# Mutating a minibinder against a BLUF domain protein

The target was a BLUF domain-containing protein, possibly just one domain of it: MLHCLVYASKAARLMENDDLLHLLQESRNWNETHGLTGLLLYVEGHFLANNEGRFMQVLEGTPDEINLIFDKIKTDERHHQVTVLNQQPIAKRHFKTWSMGFNSLKLEEHLNTPGFFNPDDYFKDTPATPTFNVALNFMKTFYDMNRQYDFHGL

The starting design was a 65-residue minibinder: HYSEEEKEAKYKQDREIKIPILRFFIPGVSDEKIIEIADYLAKNPDVKANPKARDEYILRVLRRK

The binder's first helix laid I17, P20 and I21 across a largely hydrophobic target patch that included L85, F138, T141, F142 and M145. Further along that helix, F24 reached the target's A8–K10 strand, and F25 met target F47. The binder's fourth helix covered target F47, L48 and Y149.

All structures and effects here were computed, by comparing predicted interfaces, and none was measured. Each step mutated the baseline, the best design up to that point.

## 1. F25L

Binder F25 had packed against target F47, R54, F142, M145 and N146. With leucine in its place, the binder was predicted to bind more tightly, and this became the baseline. L25 kept only target F47, while binder L22 gained target M145 and binder F24 packed against target Q81. The smaller side chain may have let its neighbours settle closer.

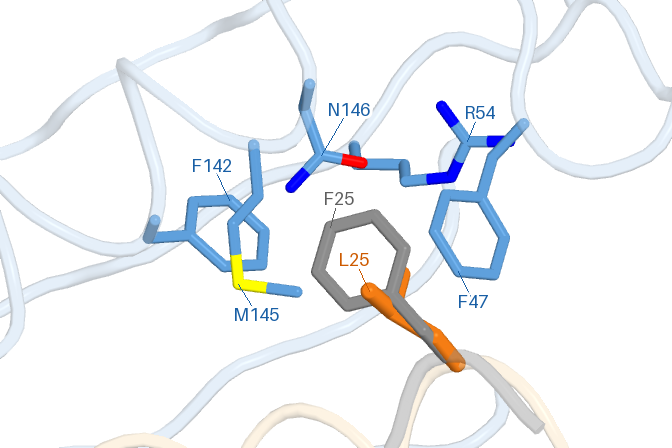
F25L beside target F47, R54 and M145, with the old side chain gray, the new one orange and target residues blue. These views use one predicted model apiece and draw its polar contacts as dashes; the description keeps to bonds found in a majority of the models.

## 2. L22K and L25Q

These first-helix leucines had touched target M145 and F47, respectively. Predicted affinity fell far below the baseline. No reliable pose emerged, so the new contacts were uncertain, but polar groups plausibly made poor partners for that greasy surface.

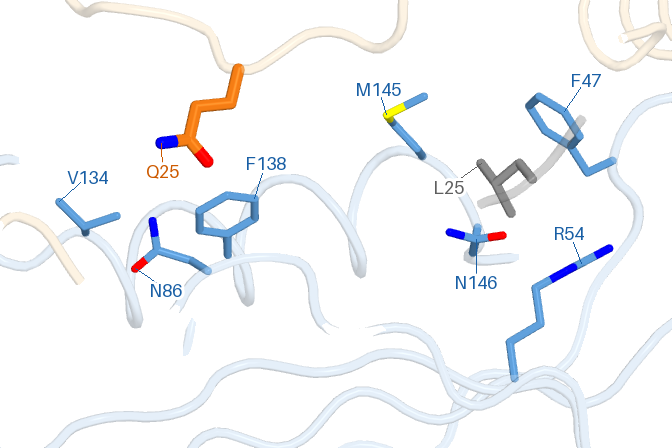
L25Q, overlaid on the earlier design's pose, near target F47, R54 and M145.

## 3. L25M and A49E

Binder L25 had rested on target F47, and third-helix A49 had grazed target Y149. The binding prediction was essentially no change, so the baseline stayed. M25 reached target F47, R54 and N146, while E49 remained peripheral. Methionine, another flexible hydrophobic residue, seemed a fair substitute for leucine.

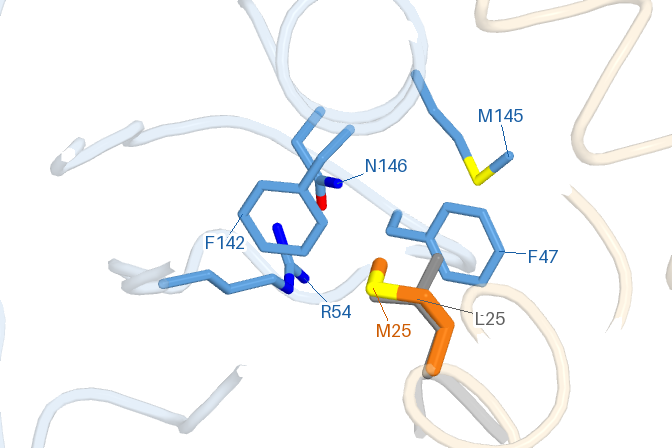
L25M near target F47, R54 and N146.

## 4. F24M and L25A

Binder F24 had touched target A8, S9, K10, Q81 and F142, while L25 met target F47. Once both were replaced, the binder was predicted to bind far more loosely. M24 kept only target A8, A25 still touched F47, and binder P20 lost target L85. Shrinking two neighbours probably left the site underfilled.

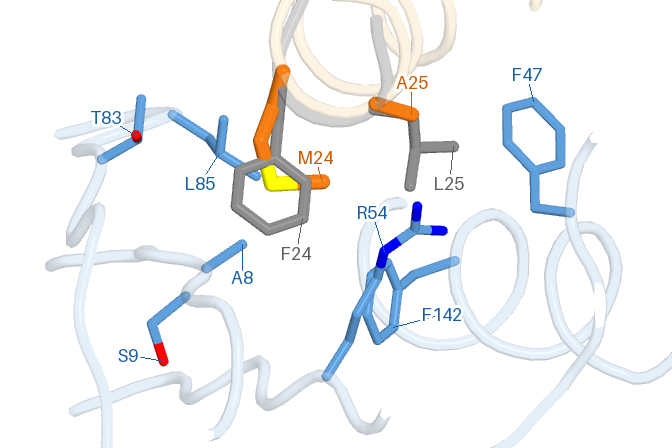
F24M and L25A near target A8, F47 and F142.

## 5. P27W and I58W

Binder loop residue P27 had brushed target K10 and Q81, and fourth-helix I58 had lain against target F47 and L48. Modelled affinity dropped below the baseline. W27 packed against target Q81, W58 kept only L48, and the pose shifted, costing binder F24 its backbone hydrogen bond to Q81. The added bulk may not have fitted the original arrangement.

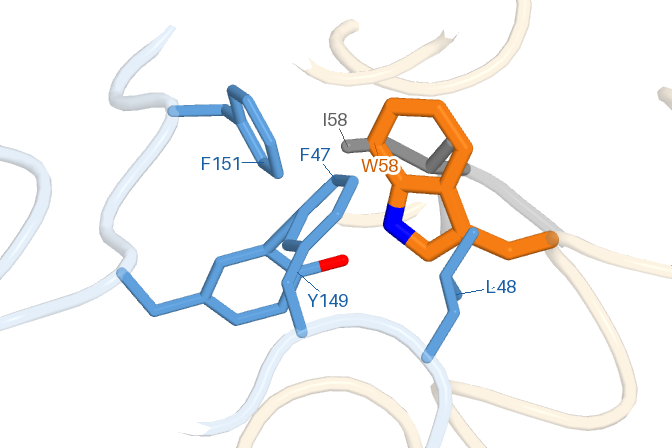
I58W near target F47, L48 and Y149.

## 6. L25Y

Tyrosine replaced the binder leucine that sat on target F47. The predicted effect on binding was a loss. Y25 recovered most of the original phenylalanine's packing and hydrogen-bonded to target N146, so the contacts alone did not explain this. Together with step 1, it suggested that aromatic rings suited this position less well than aliphatic chains.

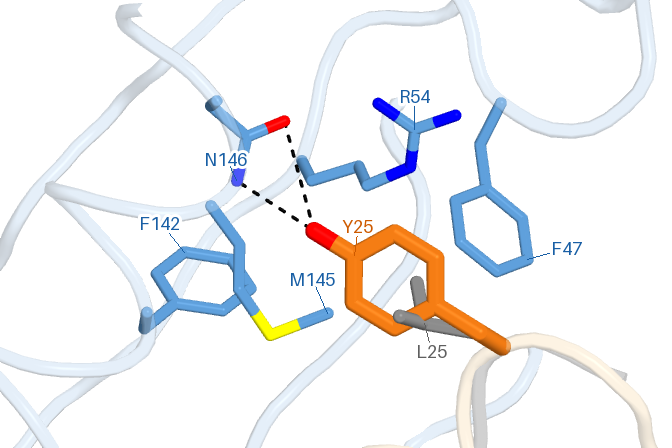
L25Y near target F47, F142 and N146.

## 7. I58V and L62V

On the fourth helix, I58 had contacted target F47 and L48, and L62 had only skimmed L48. With two valines, the binder was expected to bind about as before, and neither was kept. V58 retained target L48, and V62 had no stable contact. New packing of binder L25 on target R54 and binder I26 on target L48 may have compensated.

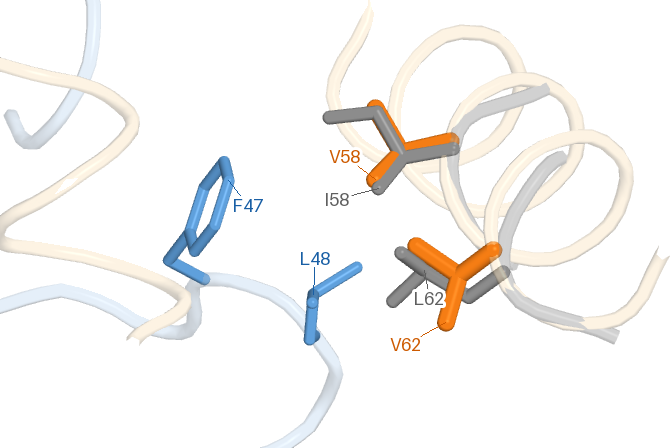
I58V and L62V near target F47 and L48.

## 8. P20A and Y57H

Binder P20 had touched target L85 and F138, whereas fourth-helix Y57 had no lasting target contact. Predicted affinity improved, and both mutations entered the baseline. A20 kept target F138, and H57 stayed off the interface. Binder K10 gained packing on target T131 and hydrogen bonds to target N137 and the T129 backbone. Proline disrupts helical hydrogen bonding, so alanine may have relaxed the first helix, though neither mutation was tested alone.

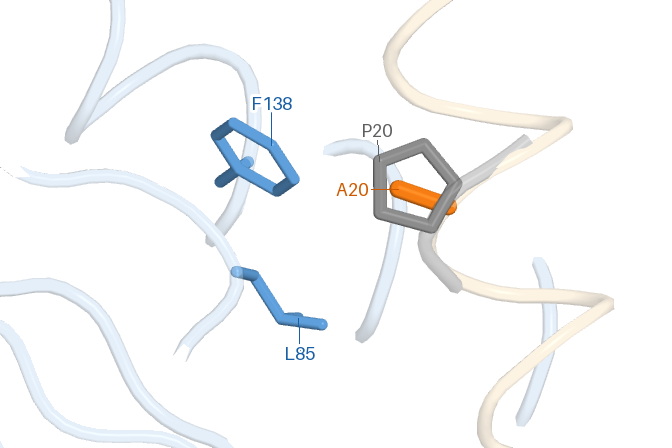
P20A near target L85 and F138.

## 9. A9Q and F24Y

First-helix A9 had grazed target T131, and binder F24 had lain along the target's A8–K10 strand. Predicted binding came out about level, leaving the baseline in place. Q9 remained marginal. Y24 packed against target A8, S9 and T83 and hydrogen-bonded to the target backbone at S9, K10 and Q81. Keeping a large ring probably preserved the fit, with no evident benefit from the extra bonds.

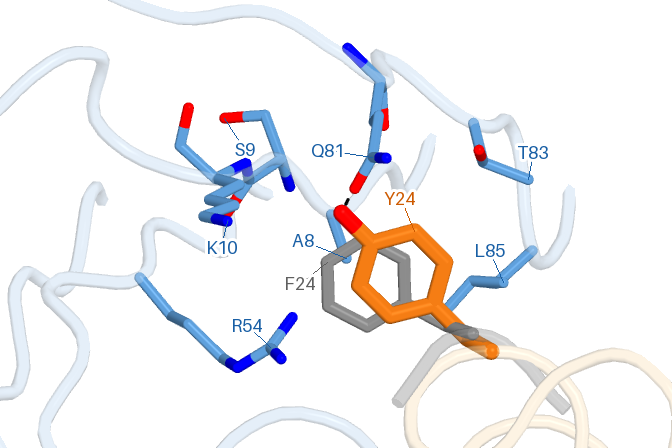
F24Y near target S9, K10, Q81 and T83.

## 10. I21H and F24H

Binder I21 had nestled among target M56, F138, T141, F142 and M145, with binder F24 on the neighbouring strand. With both histidines installed, modelled binding was far weaker. H21 kept the same neighbours and hydrogen-bonded to the target's F138 backbone, while H24 bonded to target T83. Burying polar rings likely cost more in lost contact with water than those bonds repaid.

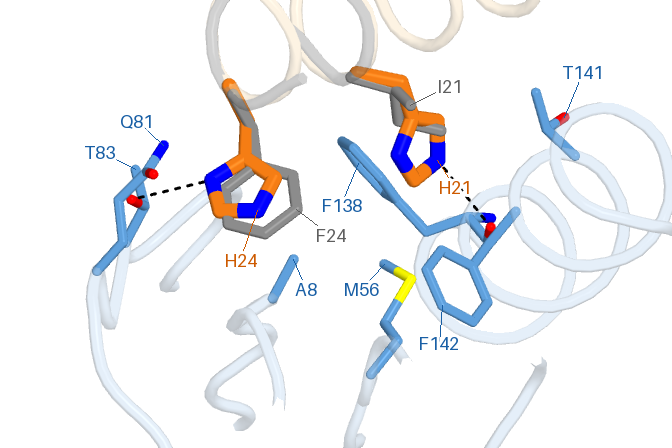
I21H and F24H near target M56, T83 and F138.

## 11. F24L

The ring of binder F24 had spanned target A8, S9, K10, Q81 and F142. Computed affinity declined from the baseline. L24 reached only target A8, and binder I21 lost target M56. This single mutation suggested that hydrophobicity was not enough here, and that the site preferred a broad, flat ring.

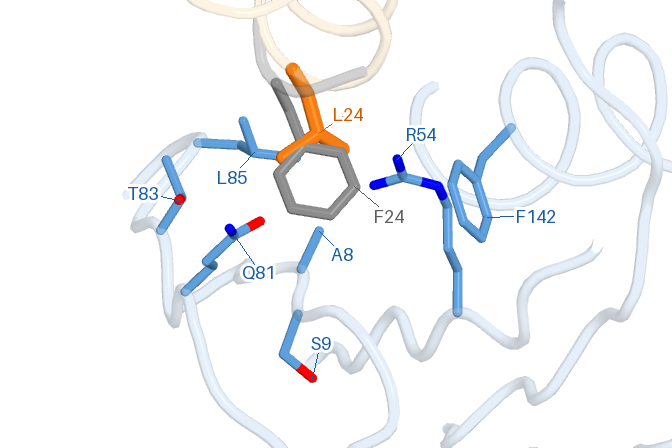
F24L near target A8, S9, Q81 and F142.

## 12. F24Y and I58H

Binder F24 had covered the target strand, and I58 had packed against target F47 and L48. The prediction was a large loss of binding. Y24 repeated its step 9 contacts, but H58 left both partners and merely brushed target S104 and L105. The pose shifted, and binder K10 lost its hydrogen bonds. Since tyrosine had been tolerated earlier, the polar histidine was the likelier cause.

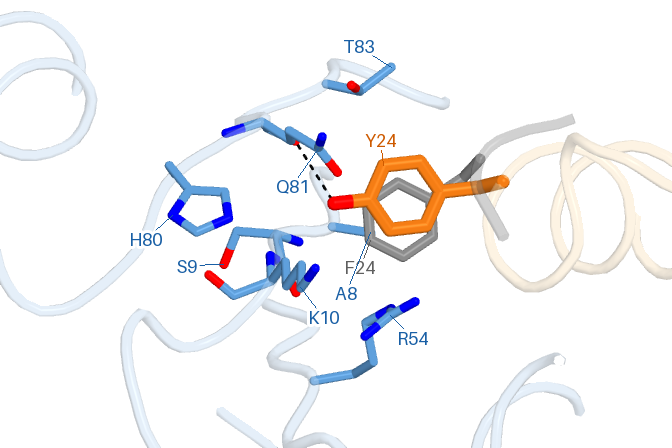
F24Y near target A8, S9, K10 and Q81.

## 13. F24M and P51E

Binder F24 had bridged the target strand and F142, while fourth-helix P51 lightly touched target Y149. Carrying both mutations, the binder was predicted to hold on more loosely. M24 touched only target A8 and T83, E51 grazed target H46, and binder R54 lost its hydrogen bond to the target's M145 backbone. Losing the ring may again have mattered, though the glutamate could have contributed.

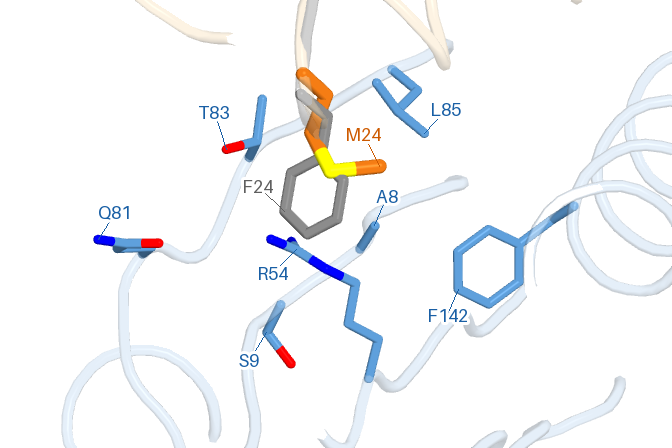
F24M near target A8, T83 and F142.

## 14. L59A

Fourth-helix L59 had leaned on target L48. Predicted affinity was roughly retained, and the baseline stood. A59 scarcely reached L48, while binder Q13 picked up target V134. The leucine's contact appeared dispensable.

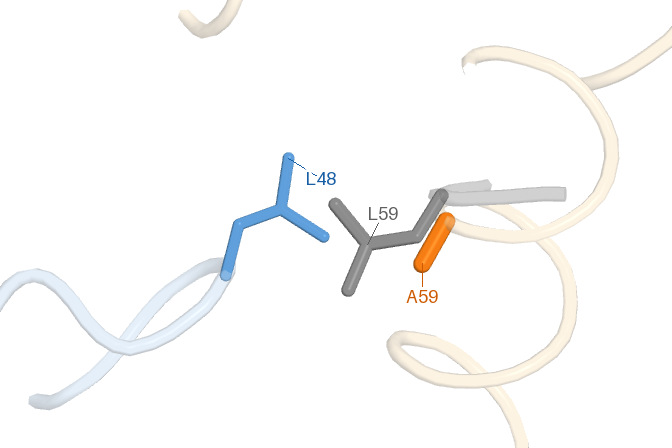
L59A beside target L48.

## 15. K10D and I58N

Binder K10, on the first helix, had engaged target T129, T131 and N137, and I58 had covered target F47 and L48. The computed result was a loss of binding. D10 formed neither of lysine's hydrogen bonds, and N58 kept only target L48. Aspartate's short reach and reversed charge, asparagine's polarity, or both could have been responsible.

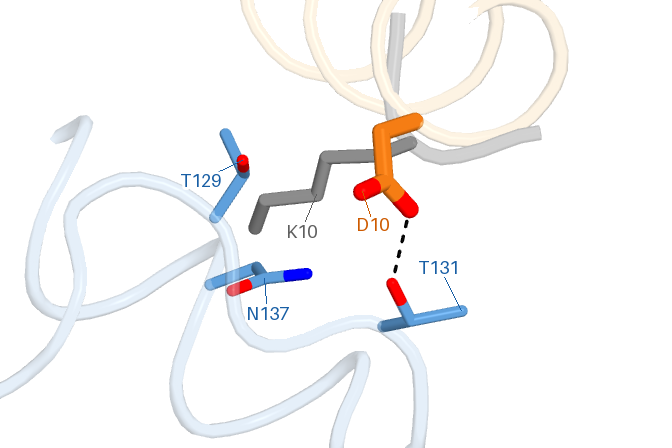
Binder K10D near target T129, T131 and N137.

## 16. P27K

Binder P27 had made only glancing contact with target K10 and Q81. With lysine there, the binder was predicted to bind much as before, and the mutation was not kept. K27 packed against target Q81, but this loop position probably lay too near the rim to matter much.

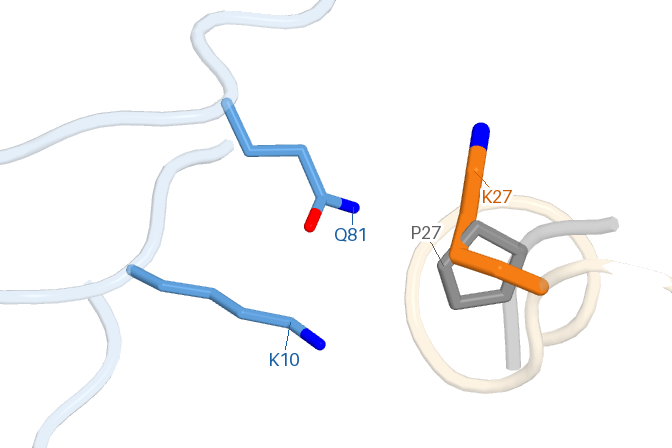
P27K near target K10 and Q81.

## 17. I17D

First-helix I17 had packed against target N137, F138 and T141. Expected affinity diminished relative to the baseline. D17 kept only F138, and binder K10 lost its contacts with target T129, T131 and N137. A short, charged side chain likely made a poor cover for the target's aromatic ring.

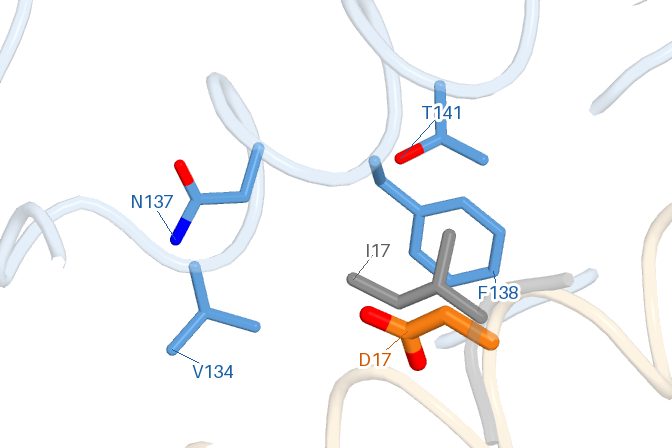
I17D near target N137, F138 and T141.

## 18. I26M and K48Y

Binder loop residue I26 had skimmed target F47 and L48, and third-helix K48 had no consistent target contact. The binding prediction was a gain, and both mutations were kept. M26 packed against target F47, while binder Y48, K18 and L25 all gained target M145. Fuller burial of these two hydrophobic residues may have outweighed the hydrogen bonds and packing lost elsewhere, though each mutation's share was unknown.

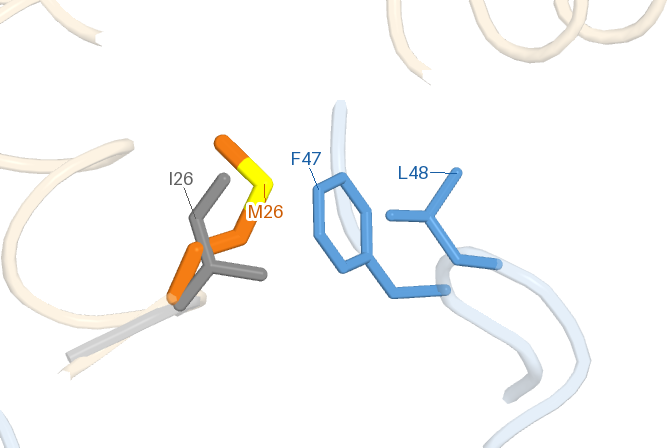
I26M near target F47 and L48.

## What this target wants

The best design came from step 18, carried P20A, F25L, I26M, K48Y and Y57H, and had a confidently modelled interface. It was predicted to bind far better than the start.

Final sequence: HYSEEEKEAKYKQDREIKIAILRFLMPGVSDEKIIEIADYLAKNPDVYANPKARDEHILRVLRRK

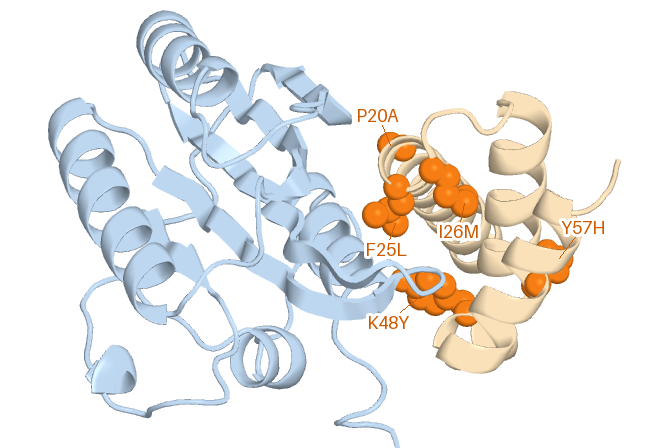
The final complex, with the target pale blue, the binder pale orange and side chains that differ from the start as orange spheres.

The predictions favored a hydrophobic first helix, with isoleucines at binder positions 17 and 21 against target F138 and its neighbours. Position 24 did best with phenylalanine or tyrosine along the target's A8–K10 strand, whereas position 25 preferred leucine or methionine against target F47. On the fourth helix, isoleucine or valine at 58 suited target L48. Two binder pairs were also favored: A20 with H57, and M26 with Y48.

The predictions argued against aromatic rings at binder position 25, aliphatic chains at 24 and aspartate at 17. Paired mutations also cast doubt on polar residues at 21, 22, 25 and 58, tryptophan at 58 and aspartate at 10. Overall, the models favored nonpolar side chains of matching shape over extra hydrogen bonds within the hydrophobic patch.